Biochemist: Which surface of the target, a MarR family transcriptional regulator from Betaproteobacteria, does this 67-residue minibinder cover?

The target sequence is: MVVNLNQAIMISNETTAQLLREVVRLFIRDQRESAACMDGGQTVRCHILNELLRSGSLPQQALVERLGLDKGWISRAVEALSAEGSLTRQPNELDKRSVMLTLTARGTDRAVSLNSQLNEHATTLLTHVPPEQLAALHSALRSLKSALNTPDKATRTPCQK

The starting binder is: SEEEKAKILSEILYAIYLLLKEAREKGFTLKQLKRHIAKLMEKFIKKYPEYDNFIEEAMYQINQDIN

Here is the predicted structure of the unmutated complex.
Amino acid sequence: MVVNLNQAIMISNETTAQLLREVVRLFIRDQRESAACMDGGQTVRCHILNELLRSGSLPQQALVERLGLDKGWISRAVEALSAEGSLTRQPNELDKRSVMLTLTARGTDRAVSLNSQLNEHATTLLTHVPPEQLAALHSALRSLKSALNTPDKATRTPCQK
Amino acid sequence: SEEEKAKILSEILYAIYLLLKEAREKGFTLKQLKRHIAKLMEKFIKKYPEYDNFIEEAMYQINQDIN
Repeated sequence: MVVNLNQAIMISNETTAQLLREVVRLFIRDQRESAACMDGGQTVRCHILNELLRSGSLPQQALVERLGLDKGWISRAVEALSAEGSLTRQPNELDKRSVMLTLTARGTDRAVSLNSQLNEHATTLLTHVPPEQLAALHSALRSLKSALNTPDKATRTPCQK
Repeated sequence: SEEEKAKILSEILYAIYLLLKEAREKGFTLKQLKRHIAKLMEKFIKKYPEYDNFIEEAMYQINQDIN
């Protein structure tokens, strides 16, 4: 078995950008497979719970727009969540044709529990990273998070035309 | 079972292929296409009710791929 030096060097020179894209793809797949909440974790109901946990009360139409799903699909998922006691539906006082959605205590507990399970899984994943690298990894991830949360459009030239 | 899931997924993908072909021929808007995907999901869940979560996840991923 002979590994020439040039091949070893080229394998080790995978770009950081290529690694970032691959790690993100693998992580999302891993989170999907490990988010085994009773409703599948990747189901529309779980996505609705997370949207409401993150944003508070929302009109039902906002879920249609944010999740990019058919209105009927959202309506049935909302009905299922209401029937199991995870959210309430209330008339919108400013627009009686609109329905406002709010998590109940039960719905909040479910959404928090799901996020906690996903974080625990991610923590387990990190045990596979050599401990001496964790501080550097944390710092790099904070920088990436900041870059993704910064309104880069304000600091970047928009694409002309 | 995993064998039954593979069969169901194959049926779903073929139905999606036919839907996309019809959508191109008839010029469906994105909204119309999403409506048909949701209807197709309901049909598969009615046919295979014990696989409702599996079917919903597959159809959700297909819907998000067209967004």

Structural biologist: The binder's second and third helices cover a nonpolar patch formed by target Val44, Leu69 and Trp73, bordered by charged residues and exposed loop backbone. All the structures and binding outcomes here are predicted rather than measured.

Biochemist: Does the glutamate 56 to aspartate design outperform the starting binder?

Structural biologist: Yes, it is predicted to, and it becomes the parent sequence, the base for further mutations. On helix 3, Glu56 touches target Val44 and hydrogen-bonds to Trp73. The shorter Asp56 instead meets target Thr43 and bonds to the Val44 backbone, which may seat the helix better. Binder Asn53 gains a hydrogen bond to target Arg45, though bonds to target Arg32 and His47 are lost.

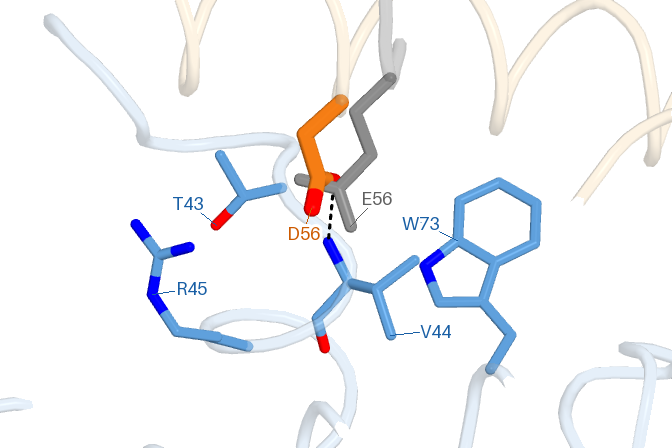
Glutamate 56 to aspartate, with the old side chain gray, the new one orange, and target Thr43, Val44, Arg45 and Trp73 blue. Here and below, any dashes link polar atoms that lie close in one sampled model; the text counts only contacts that most of the models share.

Biochemist: What do glutamate 42 to leucine and asparagine 63 to glutamine do to the interaction?

Structural biologist: They tighten it in the prediction, and both enter the parent sequence. Leu42, on helix 2, gives up a salt bridge to target Arg76 but still rests against it. Gln63, on helix 3, keeps contact with target Leu69 without the old bond to the Gly68 backbone. Binder Lys34 gains packing against target Leu69 and Asp70, which may compensate, but neither mutation can be credited alone.

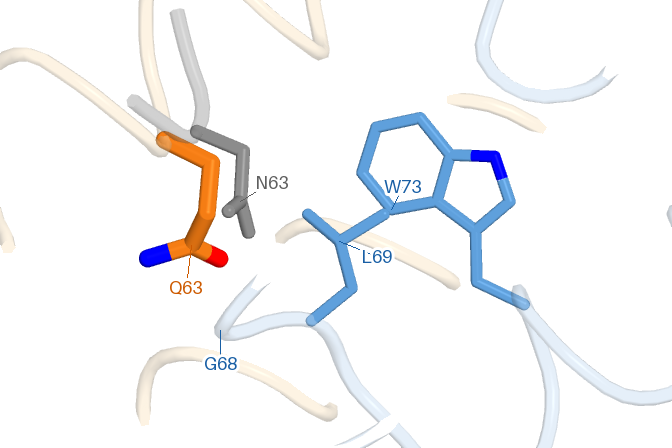
Asparagine 63 to glutamine, with target Gly68, Leu69 and Trp73.

Biochemist: Should I prioritize leucine 42 to glutamate with glutamate 57 to histidine?

Structural biologist: No, predicted binding falls. The salt bridge to target Arg76 returns, but His57 trades Glu57's hydrogen bonds to the backbone of target Gly40, Gly41 and Gln42 for a bond to Thr43. Binder Asn53 also loses its hold on target Arg45. These losses plausibly outweigh the gains.

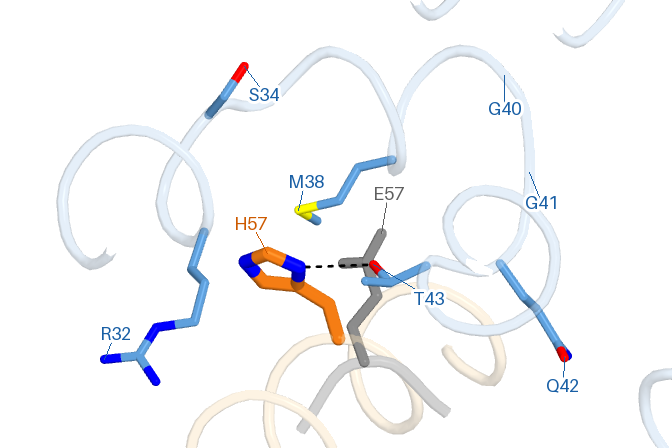
Glutamate 57 to histidine, with target Gly40, Gly41, Gln42 and Thr43.

Biochemist: Evaluate the effect of alanine 38 to valine and glutamate 57 to arginine on affinity.

Structural biologist: Predicted affinity drops sharply, and no reliable binding arrangement emerges. Ala38, on helix 2, sits against target Asp70 and Trp73, where a branched valine may fit badly. Arginine also cannot accept backbone hydrogen bonds as Glu57 can. Either could be responsible.

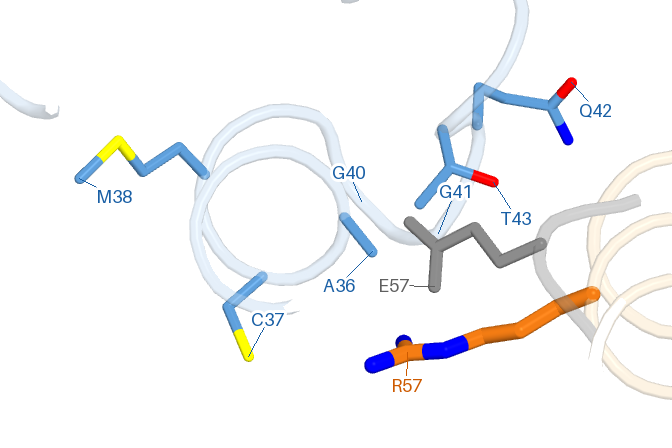
Glutamate 57 to arginine, beside the target loop from Gly40 to Thr43.

Biochemist: If methionine 59 to isoleucine goes in, is the complex more or less stable?

Structural biologist: Much less stable, by prediction, with the binder's placement uncertain. Met59, on helix 3, lies against target Trp73. Flexible methionine can mould itself to an aromatic ring, whereas isoleucine, branched near the backbone, probably cannot here.

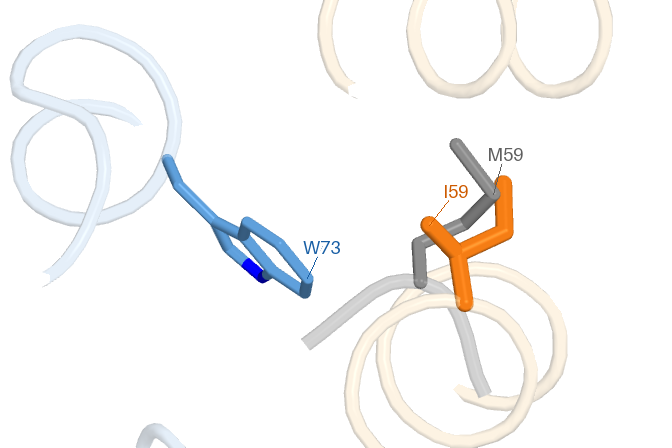
Methionine 59 to isoleucine, with target Trp73.

Biochemist: My colleague thinks glutamate 57 to serine with tyrosine 60 to glutamine binds more poorly than the parent sequence. Is that true?

Structural biologist: Yes, predicted binding is far poorer, with no dependable complex. Tyr60, on helix 3, nestles among target Val44, His47, Leu69 and Trp73. Glutamine lacks its broad ring, and serine is probably too short to reach the loop that Glu57 holds.

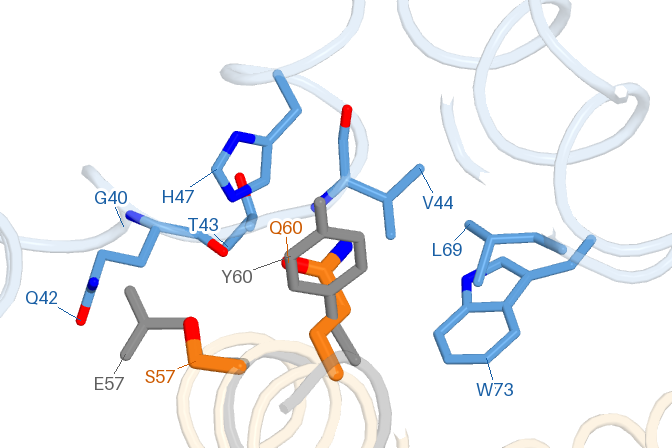
Glutamate 57 to serine and tyrosine 60 to glutamine, overlaid on the parent's pose, with target Gln42, Val44, His47 and Trp73.

Biochemist: Does alanine 38 to arginine with tyrosine 60 to phenylalanine outperform the parent sequence?

Structural biologist: No, it is expected to underperform badly, and its docking is unresolved. Arg38 would bring a long, positive side chain near target Asp70 but also Arg76, while Phe60 keeps the ring and drops the hydroxyl. Their effects cannot be separated.

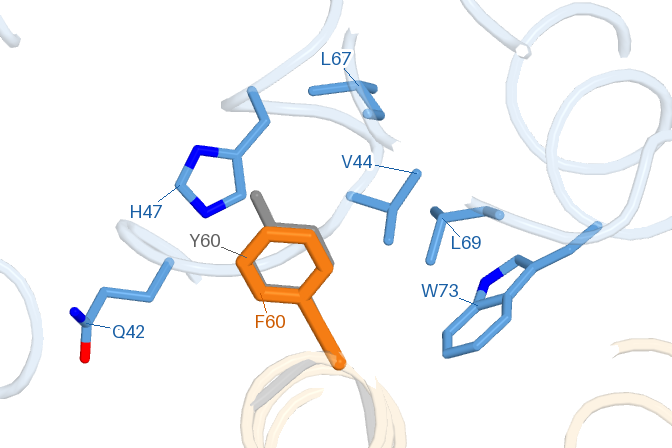
Tyrosine 60 to phenylalanine, overlaid on the parent's pose, with target Val44, His47, Leu69 and Trp73.

Biochemist: Say what leucine 42 to isoleucine and tyrosine 60 to tryptophan do to the interaction.

Structural biologist: They loosen the modelled interaction greatly, leaving no trustworthy contacts to inspect. Tryptophan may be too large for Tyr60's niche, and isoleucine may lie less well against target Arg76.

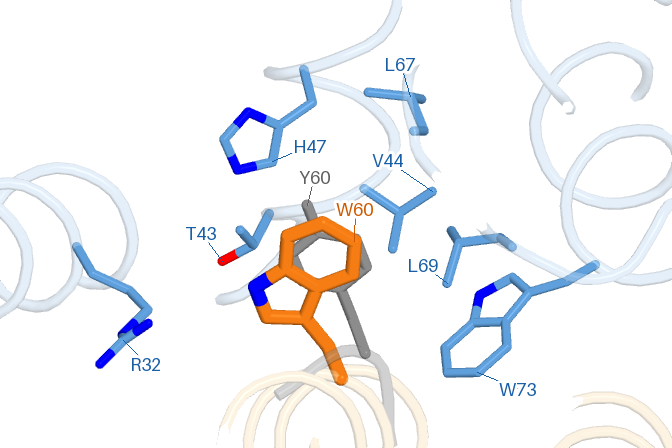
Tyrosine 60 to tryptophan, among target Val44, His47, Leu69 and Trp73.

Biochemist: Is arginine 35 to valine with asparagine 53 to tyrosine worth prioritizing?

Structural biologist: No, computed binding falls steeply, and the binder finds no clear position. Arg35, on helix 2, only grazes target Asp70, but valine is a poorer helix former. On helix 3, a bulky Tyr53 might crowd target Gly40 and Thr43 and forfeit the hydrogen bond to Arg45.

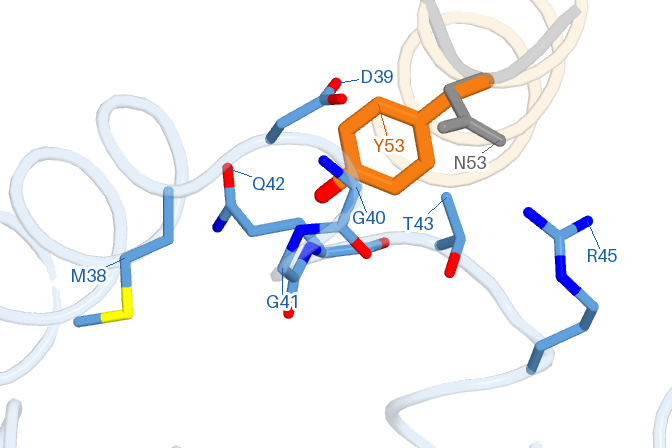
Asparagine 53 to tyrosine, overlaid on the parent's pose, with target Gly40, Thr43 and Arg45.

Biochemist: How does methionine 41 to proline affect affinity?

Structural biologist: Expected affinity decreases greatly, with no convincing bound structure. Met41 touches target Trp73 from helix 2. Proline likely removes that contact and, lacking a backbone amide hydrogen, distorts the helix.

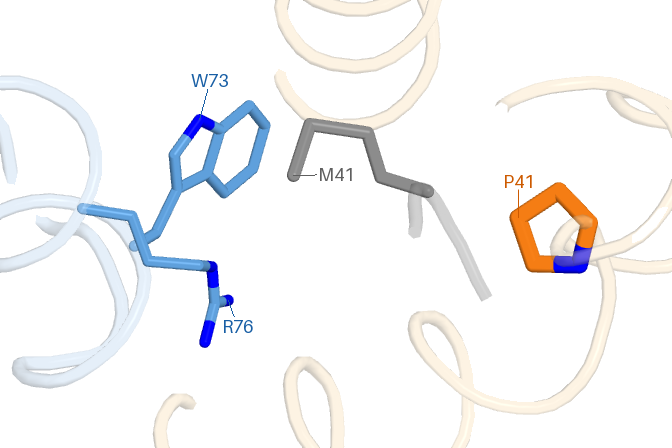
Methionine 41 to proline, overlaid on the parent's pose, with target Trp73 and Arg76.

Biochemist: Would glutamine 63 to arginine make the complex more or less stable?

Structural biologist: Far less stable in the prediction, which cannot place the binder securely. Gln63 leans on target Leu69, and a longer, charged side chain may be hard to accommodate beside that nonpolar residue.

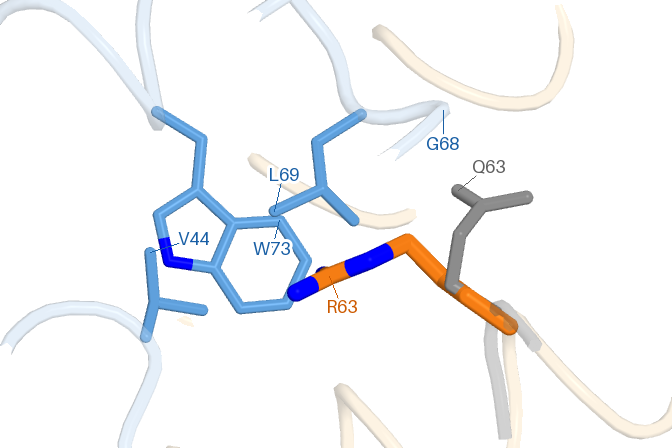
Glutamine 63 to arginine, overlaid on the parent's pose, with target Gly68, Leu69 and Trp73.

Biochemist: Does methionine 59 to tyrosine with tyrosine 60 to asparagine bind more poorly, as my colleague suspects?

Structural biologist: Yes, much more poorly by prediction, and its orientation is in doubt. Both original residues touch target Trp73. A ring at binder position 59 apparently cannot stand in for the methionine and the neighbouring ring together.

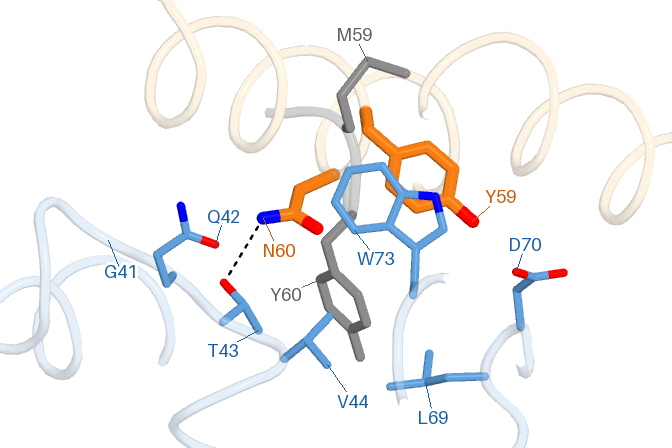
Methionine 59 to tyrosine and tyrosine 60 to asparagine, with target Val44, Leu69 and Trp73.

Biochemist: Does glutamine 61 to histidine outperform the parent sequence?

Structural biologist: No, they are predicted to perform alike, so Gln61 stays. It only brushes target Arg32 from helix 3, while His61 hydrogen-bonds to target Gln42. Such a peripheral bond may be worth little more than a bond to water.

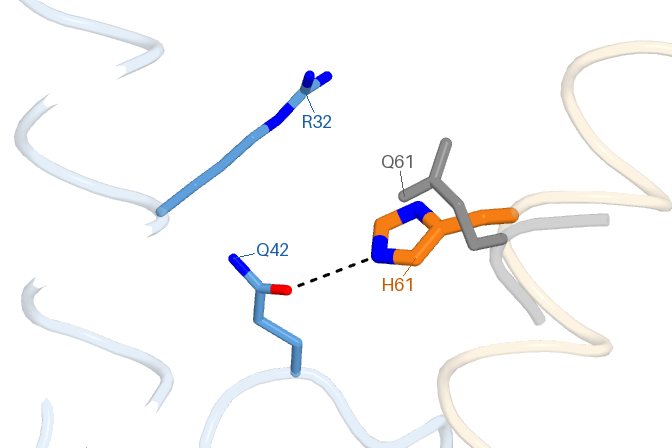
Glutamine 61 to histidine, with target Arg32 and Gln42.

Biochemist: What does alanine 38 to serine do to the interaction?

Structural biologist: Nothing notable; the modelled interaction holds, and the parent sequence stands. Ser38 keeps alanine's contacts with target Asp70 and Trp73 and adds hydrogen bonds to Asp70 and Arg76. These may just repay the cost of stripping water from the hydroxyl.

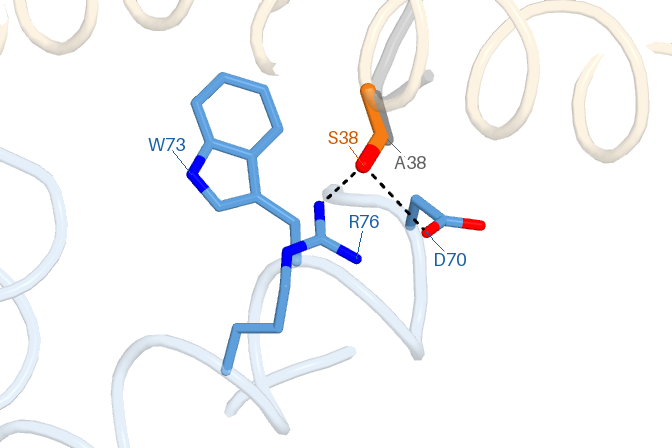
Alanine 38 to serine, with target Asp70, Trp73 and Arg76.

Biochemist: Should I prioritize methionine 59 to tryptophan?

Structural biologist: No, predicted binding falls a long way, without a well-defined complex. The space Met59 fills beside target Trp73 seems to suit a slim, flexible chain better than a rigid double ring.

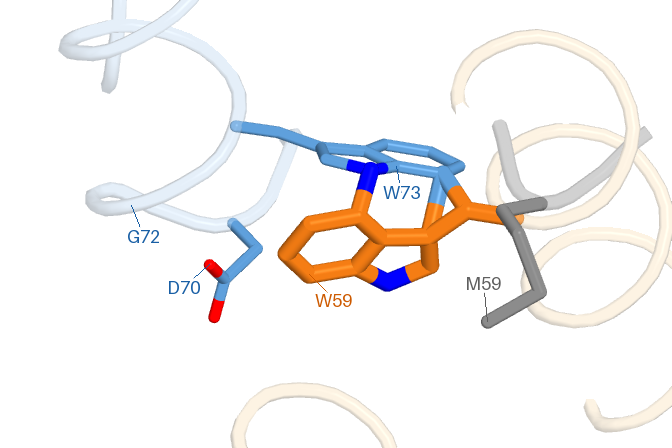
Methionine 59 to tryptophan, with target Asp70, Gly72 and Trp73.

Biochemist: Evaluate the effect of leucine 42 to glutamate with asparagine 53 to aspartate on affinity.

Structural biologist: Computed affinity decreases greatly. Asp53 forms a salt bridge with target Arg45, but the binder shifts, and Glu42 has no lasting contact. Target Arg76 pairs with binder Asp52 and Asp56 instead. Binder Lys34 loses its packing against target Leu69 and Asp70, and binder Ala38 leaves target Trp73. The added negative charge may favor this poorer alignment.

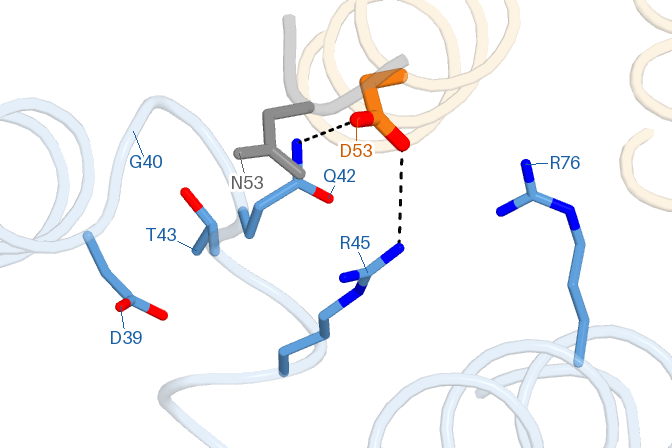
Asparagine 53 to aspartate, with target Gln42, Thr43, Arg45 and Arg76.

Biochemist: With leucine 42 to phenylalanine and methionine 59 to phenylalanine, is the complex more or less stable?

Structural biologist: It is predicted to be much less stable, with no settled geometry. Stiff rings replace aliphatic chains against target Arg76 and Trp73, and either may crowd the interface.

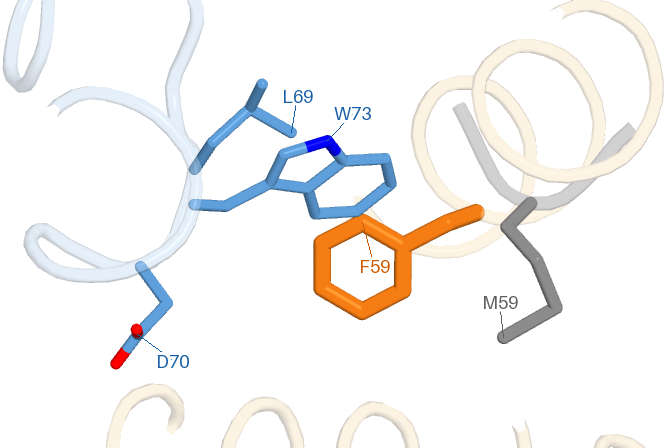
Methionine 59 to phenylalanine, overlaid on the parent's pose, with target Leu69, Asp70 and Trp73.

Biochemist: My colleague thinks alanine 38 to tyrosine with asparagine 53 to aspartate binds more poorly than the parent sequence. Do you agree?

Structural biologist: No, it is predicted to bind more strongly, and both mutations join the parent sequence. Tyr38 keeps alanine's contacts with target Asp70 and Trp73, extends to Gly72 and Arg76, and hydrogen-bonds to the Gly72 backbone. Asp53 turns the hydrogen bond with target Arg45 into a salt bridge. Both look useful, but neither is tested alone, and Asp53 also appears in the shifted design with Glu42, so context seems to matter.

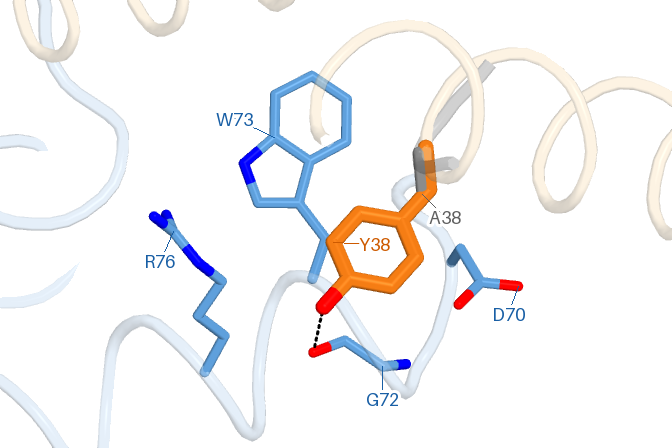
Alanine 38 to tyrosine, with target Asp70, Gly72, Trp73 and Arg76.

Biochemist: Does arginine 35 to leucine outperform this parent sequence?

Structural biologist: No, it underperforms severely in the prediction, and no credible complex forms. In this parent sequence, Arg35 lies against target Asp70 and makes a salt bridge with it. Leucine offers that carboxylate no partner, which probably explains the loss.

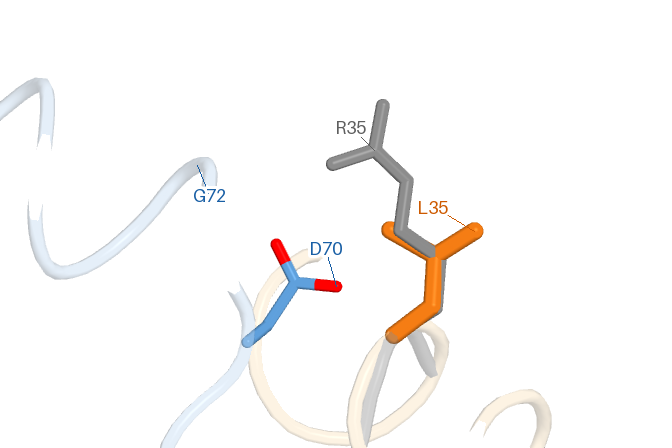
Arginine 35 to leucine, overlaid on the parent's pose, with target Asp70 and Gly72.

Biochemist: Which design is best overall?

Structural biologist: The one combining alanine 38 to tyrosine, glutamate 42 to leucine, asparagine 53 to aspartate, glutamate 56 to aspartate and asparagine 63 to glutamine. Its predicted binding is far better than the starting binder's, and its interface is modelled with confidence.

Its sequence is: SEEEKAKILSEILYAIYLLLKEAREKGFTLKQLKRHIYKLMLKFIKKYPEYDDFIDEAMYQIQQDIN

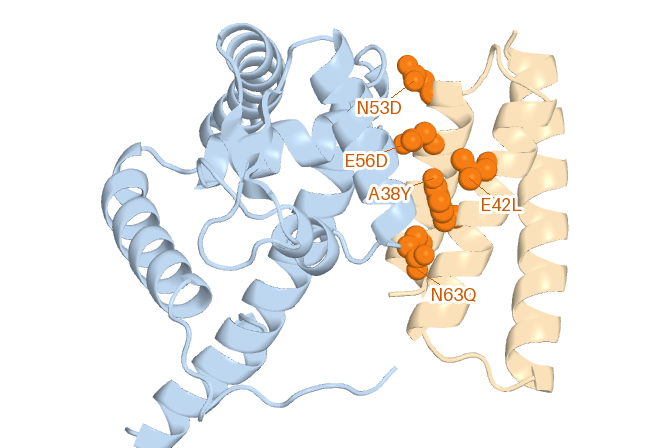
The whole final complex, with the target pale blue, the binder pale orange, and side chains that differ from the start as orange spheres.

Biochemist: So what does this target want from a binder?

Structural biologist: The predictions favor a closely fitted nonpolar core around target Trp73: flexible methionines at binder positions 41 and 59, and Tyr60 reaching target Val44, His47 and Leu69 as well. Binder position 38 accepts alanine or serine, while the best design has a tyrosine reaching the target's Gly72 backbone, with binder Leu42 against target Arg76.

Around that core, they favor acidic binder residues facing the target's Gln42 to Arg45 stretch: short Asp53 and Asp56, and the longer Glu57. Along the target's Leu67 to Asp70 stretch, they favor binder Arg35 for the salt bridge, neutral Gln63 for packing, and Lys34, Gln64 and Asn67 for hydrogen bonds to the backbone.

In the binder, they disfavor isoleucine or aromatic rings at 59, proline at 41, arginine at 63 and leucine at 35. Every design replacing Tyr60, Glu57 or Leu42, or putting valine or arginine at 38, also fares worse, though always with a second mutation present. Extra hydrogen bonds alone, as with Ser38 or His61, bring no predicted gain.